# Nanobody variants against a putative Se/S carrier protein-like domain

The target was a putative Se/S carrier protein-like domain-containing protein from Bacillota.

Target sequence: MKYNYITFKSVSFAMKAESILKKKGMDYKTIPVPRSISSDCGISIRFKKEDYKEIEFLLKGVYEKIYLDLEIK

Starting nanobody, numbered sequentially along the chain: QVQLQESGGGLVQAGGSLRLSCAASERLSKFKAMGWFRQGPGKEREFAAAIILDLDITYYADSVKGRFTISRDNDKNTVYLQMNSLKPDDTAVYYCAANRVFILSPSGWDPPGLYWGQGTQVTVSS

The predicted pose of the binder on its target:
């Protein structure tokens, strides 16, 4: 199964990202970082591939990395 | 086994143009992203350009933005790098890369692709 994730340098950045996406009415899910991803913050945001361009724009300076089509095993 | 074969490198005068090609041994639809990295004399390998194949979204390093254009031809399983207004600083070995996942960081495509070509030399004379 393939999913799209956003990771953050800290919980503070993750909370800021969620606030931005919630305010914009974006469809997302806040979940633990998948085991295959190494991140300083254990919180990630999962999102729909169709929304990638808008989410990347909204979260410039907030995200650490964005993963597209990451396979979860 | 995935193979990437670059071509189109060579010697060109400053201000000139070259088009690099990267032919893949699989259909492009098998990859999430393809792109180009380069390594100049005495420098670390750096990101130049990438395309997210199913979204048709392109990314460029600041140093090449406006001068380089990445494109693809699905029928030929090939990605291109059109390099215009070339400068001596563009002298490098250019590597094609591909991956089945796309990872974006502030520096661009990161980590580098899972699959790599062997590289093609571009030399820009003054």
């Amino acid at each position: 199964m393939k999913y799209n994730y956003i990771t953050f340098k800290s919980v503070s950045f993750a909370m800021k990202a969620e606030s931005i996406l919630k305010k914009k009415g974006m469809d997302y899910k806040t979940i633990p970082v998948p085991r295959s991803i190494s991140s300083d913050c254990g919180i990630s945001i999962r999102f729909k591939k169709e929304d990638y361009k808008e989410i990347e724009f909204l979260l410039k300076g907030v995200y650490e990395k964005i993963y597209l089509d990451l396979e979860i095993k | 086994q995935v193979q990437l074969q670059e071509s189109g490198g060579g010697l060109v005068q400053a201000g000139g143009s070259l088009r690099l090609s990267c032919a893949a041994s699989e259909r492009l639809s098998k990859f999430k992203a393809m792109g180009w990295f380069r390594q100049g004399p005495g420098k670390e390998r750096e990101f130049a350009a990438a395309i997210i194949l199913d979204l048709d979204i392109t990314y460029y390093a600041d140093s090449v933005k406006g001068r380089f254009t990445i494109s693809r031809d699905n029928d030929k399983n090939t990605v291109y790098l059109q390099m215009n207004s070339l400068k001596p600083d563009d002298t490098a070995v250019y590597y094609c890369a591909a991956n089945r996942v796309f990872i974006l960081s502030p520096s661009g495509w990161d980590p580098p692709g899972l699959y790599w070509g062997q590289g093609t030399q571009v030399t820009v004379s003054s």

All structures were modelled, and every statement about binding rests on a computed assessment of the interface, not on a measurement.

## Contacts across the CDR loops

The first variant combined K32A in CDR1 with S107R in CDR3, and it was a far poorer predicted binder than the starting design. In that template, binder Lys32 formed a salt bridge with target Asp69 and lay against Leu68 and Asp69, although it also came near the like charge of target Lys49. Binder Ser107 had no consistent contact. The variant could not be placed reliably on the target. Alanine cannot make a salt bridge, which offered a plausible explanation, but this pair did not separate that loss from the effect of a new arginine.

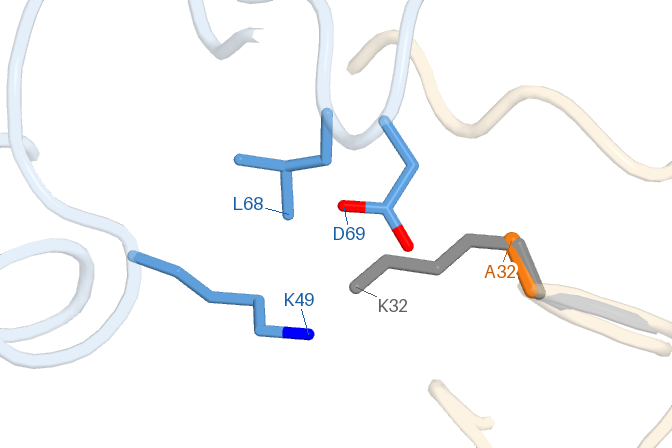
K32A near target Lys49, Leu68 and Asp69, with the variant laid onto the earlier design's pose, the old side chain in gray, the new one in orange and target residues in blue. In every panel, a dashed line is a polar contact in that particular model; the text follows the consensus of the predictions, so the two can differ.

With S105T alone, in CDR3, predicted affinity fell. Binder Ser105 had rested against target Lys65, and threonine did the same. Threonine keeps the hydroxyl and adds a methyl group that restricts the backbone, but the contacts gave no reason for the decline. The starting design remained the template.

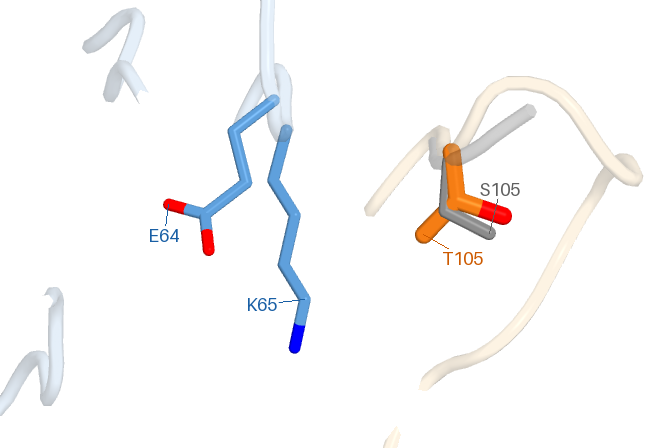
S105T beside target Glu64 and Lys65.

Two CDR2 replacements, D54S and Y59I, together had a strongly negative predicted effect. Binder Asp54 had made a salt bridge with target Lys49, while sitting close to the like-charged Asp69. Binder Tyr59 had leaned on the target's helical Tyr52 and hydrogen-bonded to it. Serine lacks the charge for the first interaction, and isoleucine has neither the ring nor the hydroxyl for the second. No dependable model of the complex emerged, and either loss, or both, could have been responsible.

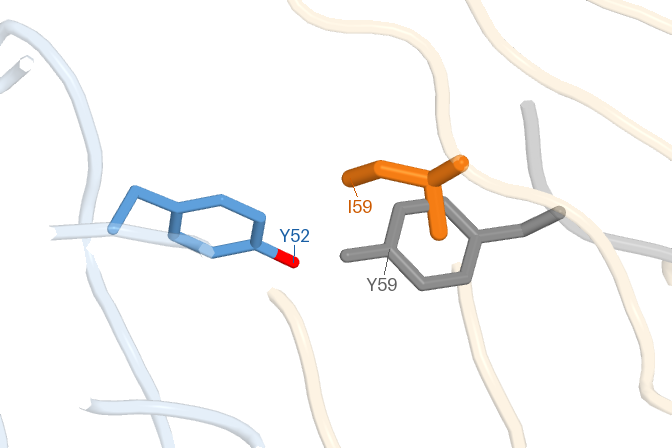
Y59I next to target Tyr52.

## CDR3 and the target's strand

L104F ranked far lower than the template. Binder Leu104 had nestled against target Glu56, in a helix, and Tyr63, in a loop, while its backbone hydrogen-bonded to that of Ile66 in a strand. Phenylalanine kept none of this and only grazed target Tyr52. Elsewhere, binder Lys32 lost contact with target Leu68, and binder Val101 with target Leu70. Both leucine and phenylalanine are hydrophobic, so the likely problem was shape: a broad, rigid ring may have fitted the site badly and shifted the loop along with it.

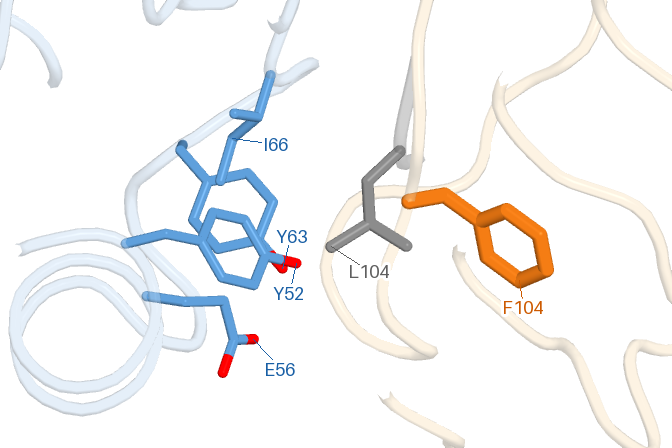
L104F among target Tyr52, Glu56, Tyr63 and Ile66.

The next variant paired D54T with L104Y, and the combination was predicted to be severely damaging. Its position on the target was too uncertain for new contacts to be read. Threonine removed the charge that binder Asp54 had offered to target Lys49, and tyrosine put another aromatic ring where leucine had met target Glu56 and Tyr63. The result agreed with the idea that position 104 had little room for a ring, although the two replacements could not be judged separately.

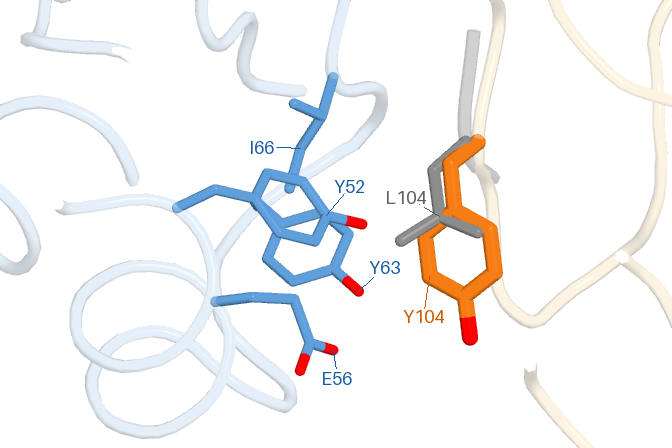
L104Y with target Tyr52, Glu56, Tyr63 and Ile66.

Combining S105T with L114A, both in CDR3, gave a better predicted binder. Binder Thr105 lay against target Lys65 just as serine had, and neither leucine nor alanine at position 114 touched the target consistently. Since S105T alone had ranked lower on the same template, the gain appeared to depend on L114A, either in its own right or in combination with threonine. A smaller side chain might have let the loop settle differently, but the contacts did not show how. This variant became the template, and both replacements were carried forward.

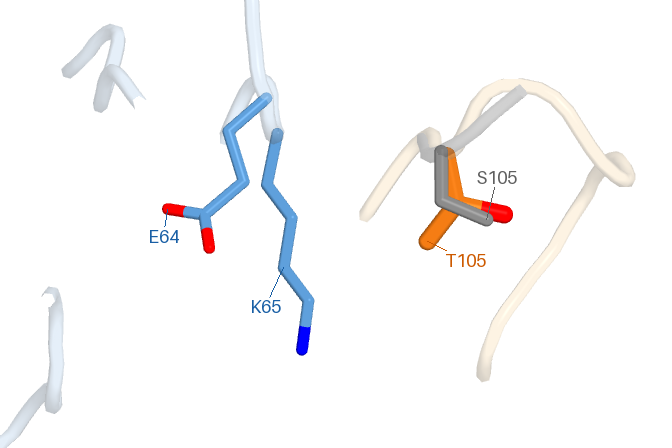
S105T alongside target Glu64 and Lys65.

Predicted affinity rose with R100T. Binder Arg100, in CDR3, had made only faint contact with target Lys2 and Asp69, with no salt bridge to the aspartate. Threonine brushed the same residues and also Leu68. These differences were too marginal to explain the gain firmly. One possibility was that a long, flexible, charged side chain brought little benefit here, while a short, branched one better supported the neighbouring stretch of CDR3 that ran along the target's strand. Thr100 was kept in the new template.

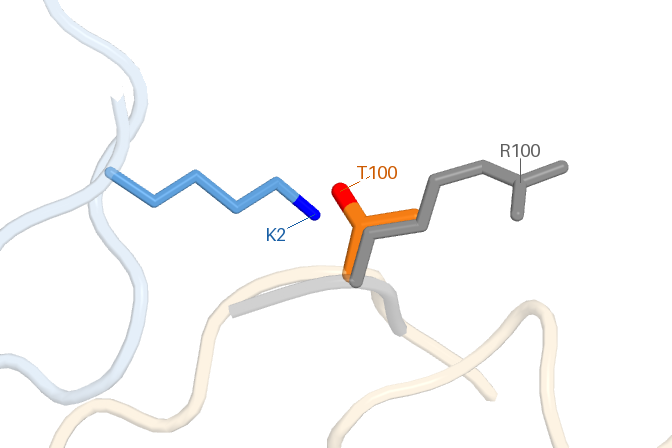
R100T near target Lys2.

F102K, further along CDR3, ranked far below that template. Binder Phe102 had set its ring against target Leu68 and made a backbone hydrogen bond with the same residue. With lysine, the modelling found no convincing arrangement of the two proteins. Lysine has the same backbone groups, so the side chain was the probable cause: a flexible, charged group is a poor substitute for a flat hydrophobic surface against leucine. The nearby positive charge of target Lys49 may have made it less suitable still.

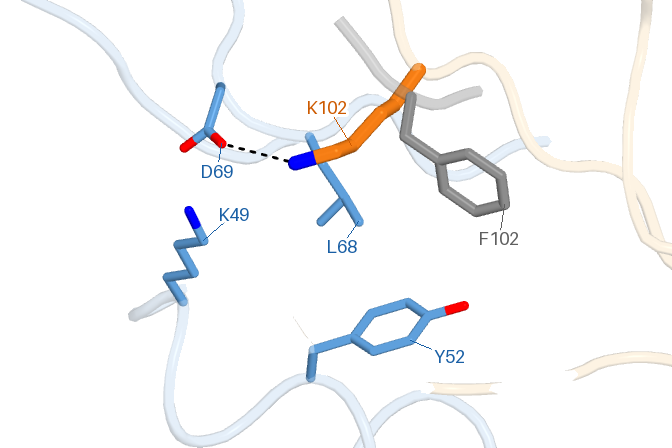
F102K with target Lys49, Tyr52, Leu68 and Asp69.

The predicted effect of W109M was positive. Neither tryptophan nor methionine at this CDR3 position held a steady contact with the target, so the interface contacts did not account for the result. Methionine is slimmer and more flexible, and it might have changed how the loop presented the adjacent binder Asp110 to target Lys65, though this was conjecture. Met109 joined Thr100, Thr105 and Ala114 in the template.

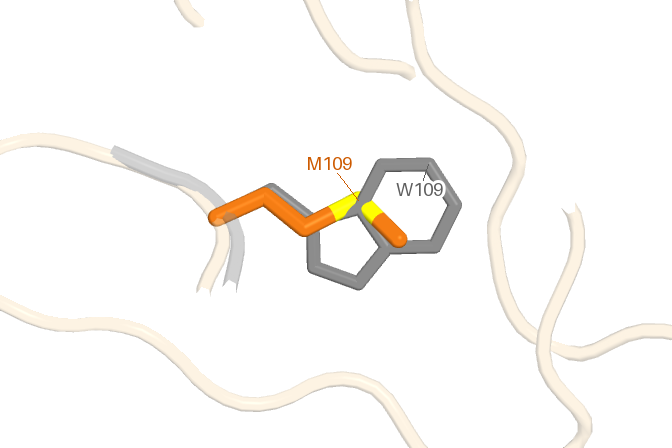
W109M, with no target residue close enough to be drawn.

T100R restored the original arginine and produced a poorer predicted binder. In the current template, binder Thr100 lightly touched target Lys2 and Asp69. Arginine only skimmed Asp69 and again formed no salt bridge with it. The contacts remained too faint to supply a mechanism, but the preference for threonine had now held in both directions, with and without Met109. Thr100 stayed.

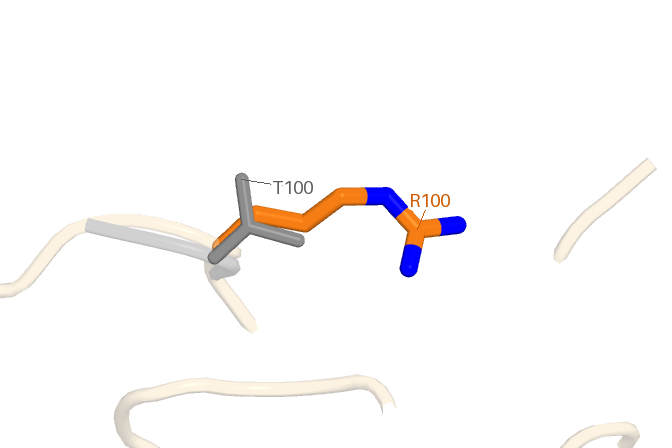
T100R, with no target residue near enough to appear.

## CDR1 and the CDR3 contacts

When K32A was made on its own, predicted affinity fell sharply. The variant had no reliable placement on the target, whereas binder Lys32 in the template had kept its salt bridge to target Asp69 and its contact with Leu68. This time no second replacement clouded the comparison. The lysine's charge and reach apparently outweighed any repulsion from target Lys49, and the methyl group of alanine could supply neither.

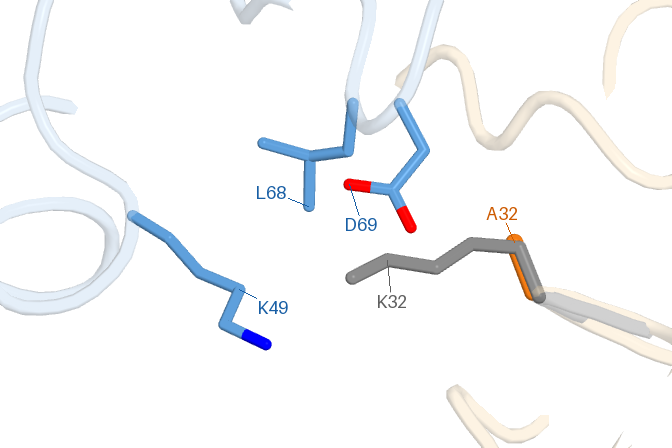
K32A beside target Lys49, Leu68 and Asp69, with the variant laid onto the earlier design's pose.

K30S, also in CDR1, was predicted to be tolerated, ranking about level with the template. Neither lysine nor serine at binder position 30 engaged the target in a lasting way. The contrast with Lys32 suggested that what mattered was a lysine placed against a specific partner, more than the overall positive charge of the loop. The replacement was not carried forward.

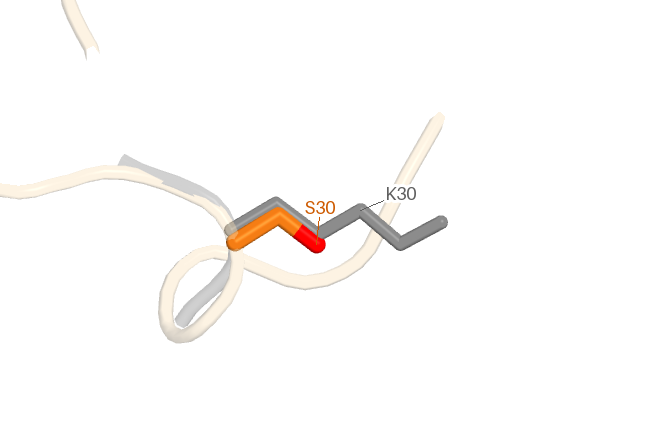
K30S, with no target residue within drawing range.

Back in CDR3, L104Q made a much poorer predicted binder. Glutamine kept the backbone hydrogen bond to target Ile66 and the contact with Tyr63, and it added a side-chain hydrogen bond to Tyr52 and a contact with Ile66. Binder Pro106 also came to rest on target Tyr63. However, leucine's contact with target Glu56 disappeared, as did that between binder Val101 and target Asp69. The new interactions did not compensate, perhaps because a polar amide gives up favourable contact with water when it enters a largely nonpolar site. Taken with the aromatic replacements, this suggested that the site favoured both the shape and the hydrophobicity of leucine.

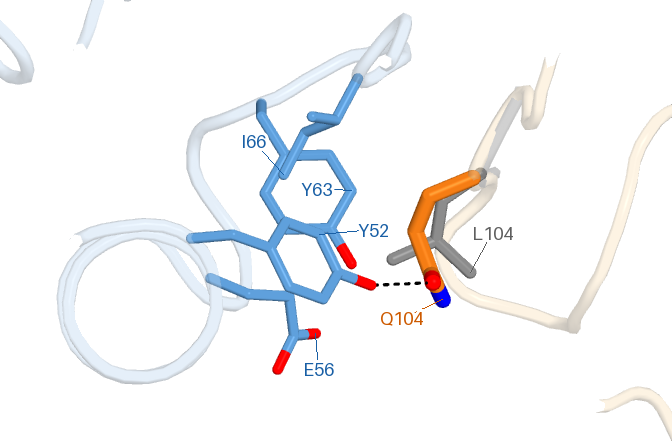
L104Q surrounded by target Tyr52, Glu56, Tyr63 and Ile66.

For K32A together with T100R, the predicted effect was strongly negative. Here the complex could be modelled. Binder Ala32 still touched target Asp69, but the salt bridge and the contact with Leu68 were gone. Binder Arg100 reached Asp69 only faintly and lost threonine's light contact with target Lys2. The arginine therefore did not take over the lysine's salt bridge. Each replacement had been unfavourable alone on this template, K32A much more so, which made the missing lysine the likelier main cause.

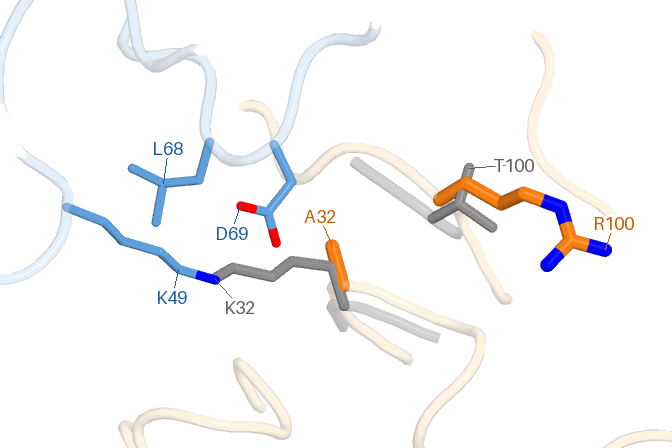
K32A and T100R, shown with target Lys49, Leu68 and Asp69.

## The aspartates of CDR3 and CDR2

D110N, in CDR3, was predicted to be highly damaging. Binder Asp110 had formed a salt bridge with target Lys65, whereas asparagine made only glancing contact with that residue. The two side chains are nearly the same in size and shape, so the comparison pointed to the negative charge as the important feature. Binder Ile103 and Thr105 also lay against Lys65 in the template, and the aspartate may have helped hold the lysine beside them.

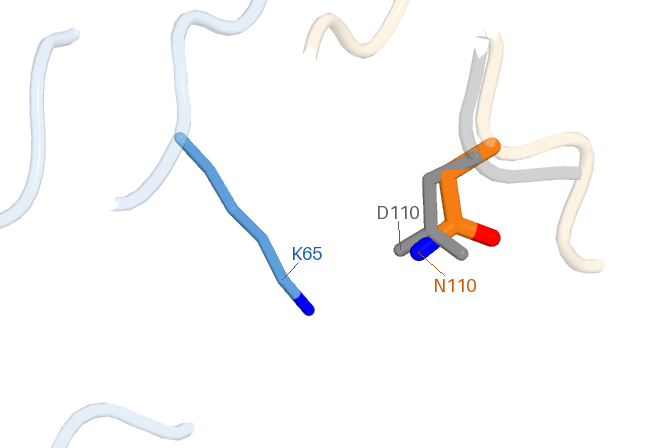
D110N facing target Lys65.

With D56G, in CDR2, predicted affinity was essentially unchanged. Binder Asp56 had no stable contact with the target, and glycine had none either. The neighbouring binder Leu55 lost its contact with target Lys49 at no evident cost, suggesting that this contact contributed little. Unlike Asp110, this aspartate had no partner on the target and appeared dispensable. The template was left as it was.

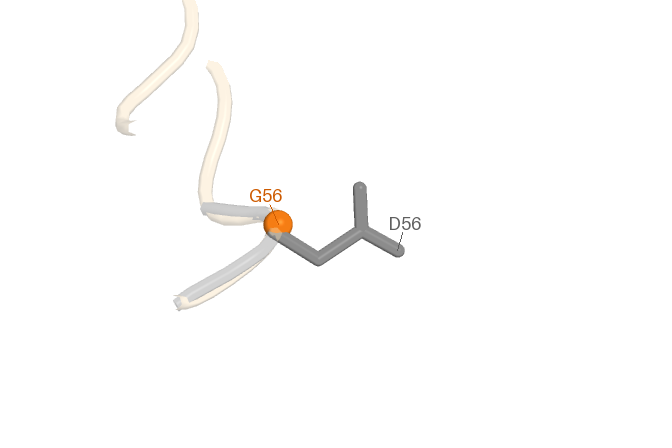
D56G, with no target residue close enough to be shown.

## The complex and the target's preferences

The best design overall was the template carrying R100T, S105T, W109M and L114A. It was a far better predicted binder than the starting nanobody, and its interface was modelled with confidence.

Final sequence: QVQLQESGGGLVQAGGSLRLSCAASERLSKFKAMGWFRQGPGKEREFAAAIILDLDITYYADSVKGRFTISRDNDKNTVYLQMNSLKPDDTAVYYCAANTVFILTPSGMDPPGAYWGQGTQVTVSS

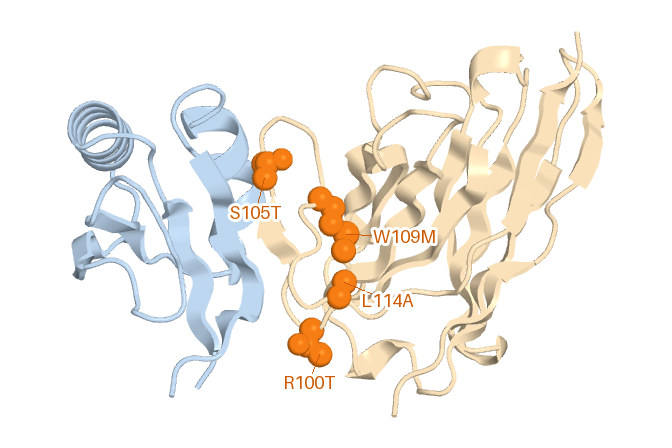
The whole final complex, with the target in pale blue, the binder in pale orange and the side chains that differ from the start as orange spheres.

The predictions favoured a CDR3 that ran along the target's strand, with backbone hydrogen bonds from binder Phe102 to target Leu68 and from binder Leu104 to target Ile66. Position 102 was best served by its hydrophobic ring, and position 104 by a compact aliphatic side chain against target Glu56 and Tyr63. Binder Val101 and Ile103 added contacts with target Asp69 and Leu70 and with Lys65 and Tyr67, respectively, though neither was varied.

Around that core, the models favoured matched charges: a lysine at binder position 32 for target Asp69, and an aspartate at position 110 for target Lys65. On the helical side, binder Ile52, Ile57 and Tyr59 met target Tyr52, and binder Asp54 paired with target Lys49. Keeping Asp54 and Tyr59 looked prudent, although they were replaced only in double variants.

The changes to avoid, by these predictions, were removing the charge at binder position 32 or 110, placing lysine at 102, and placing an aromatic ring or a polar amide at 104. Positions 30 and 56 tolerated the replacements tried. The predicted gains came with smaller side chains at CDR3 positions that had little or no target contact: threonine at 100, methionine at 109 and, in the company of Thr105, alanine at 114.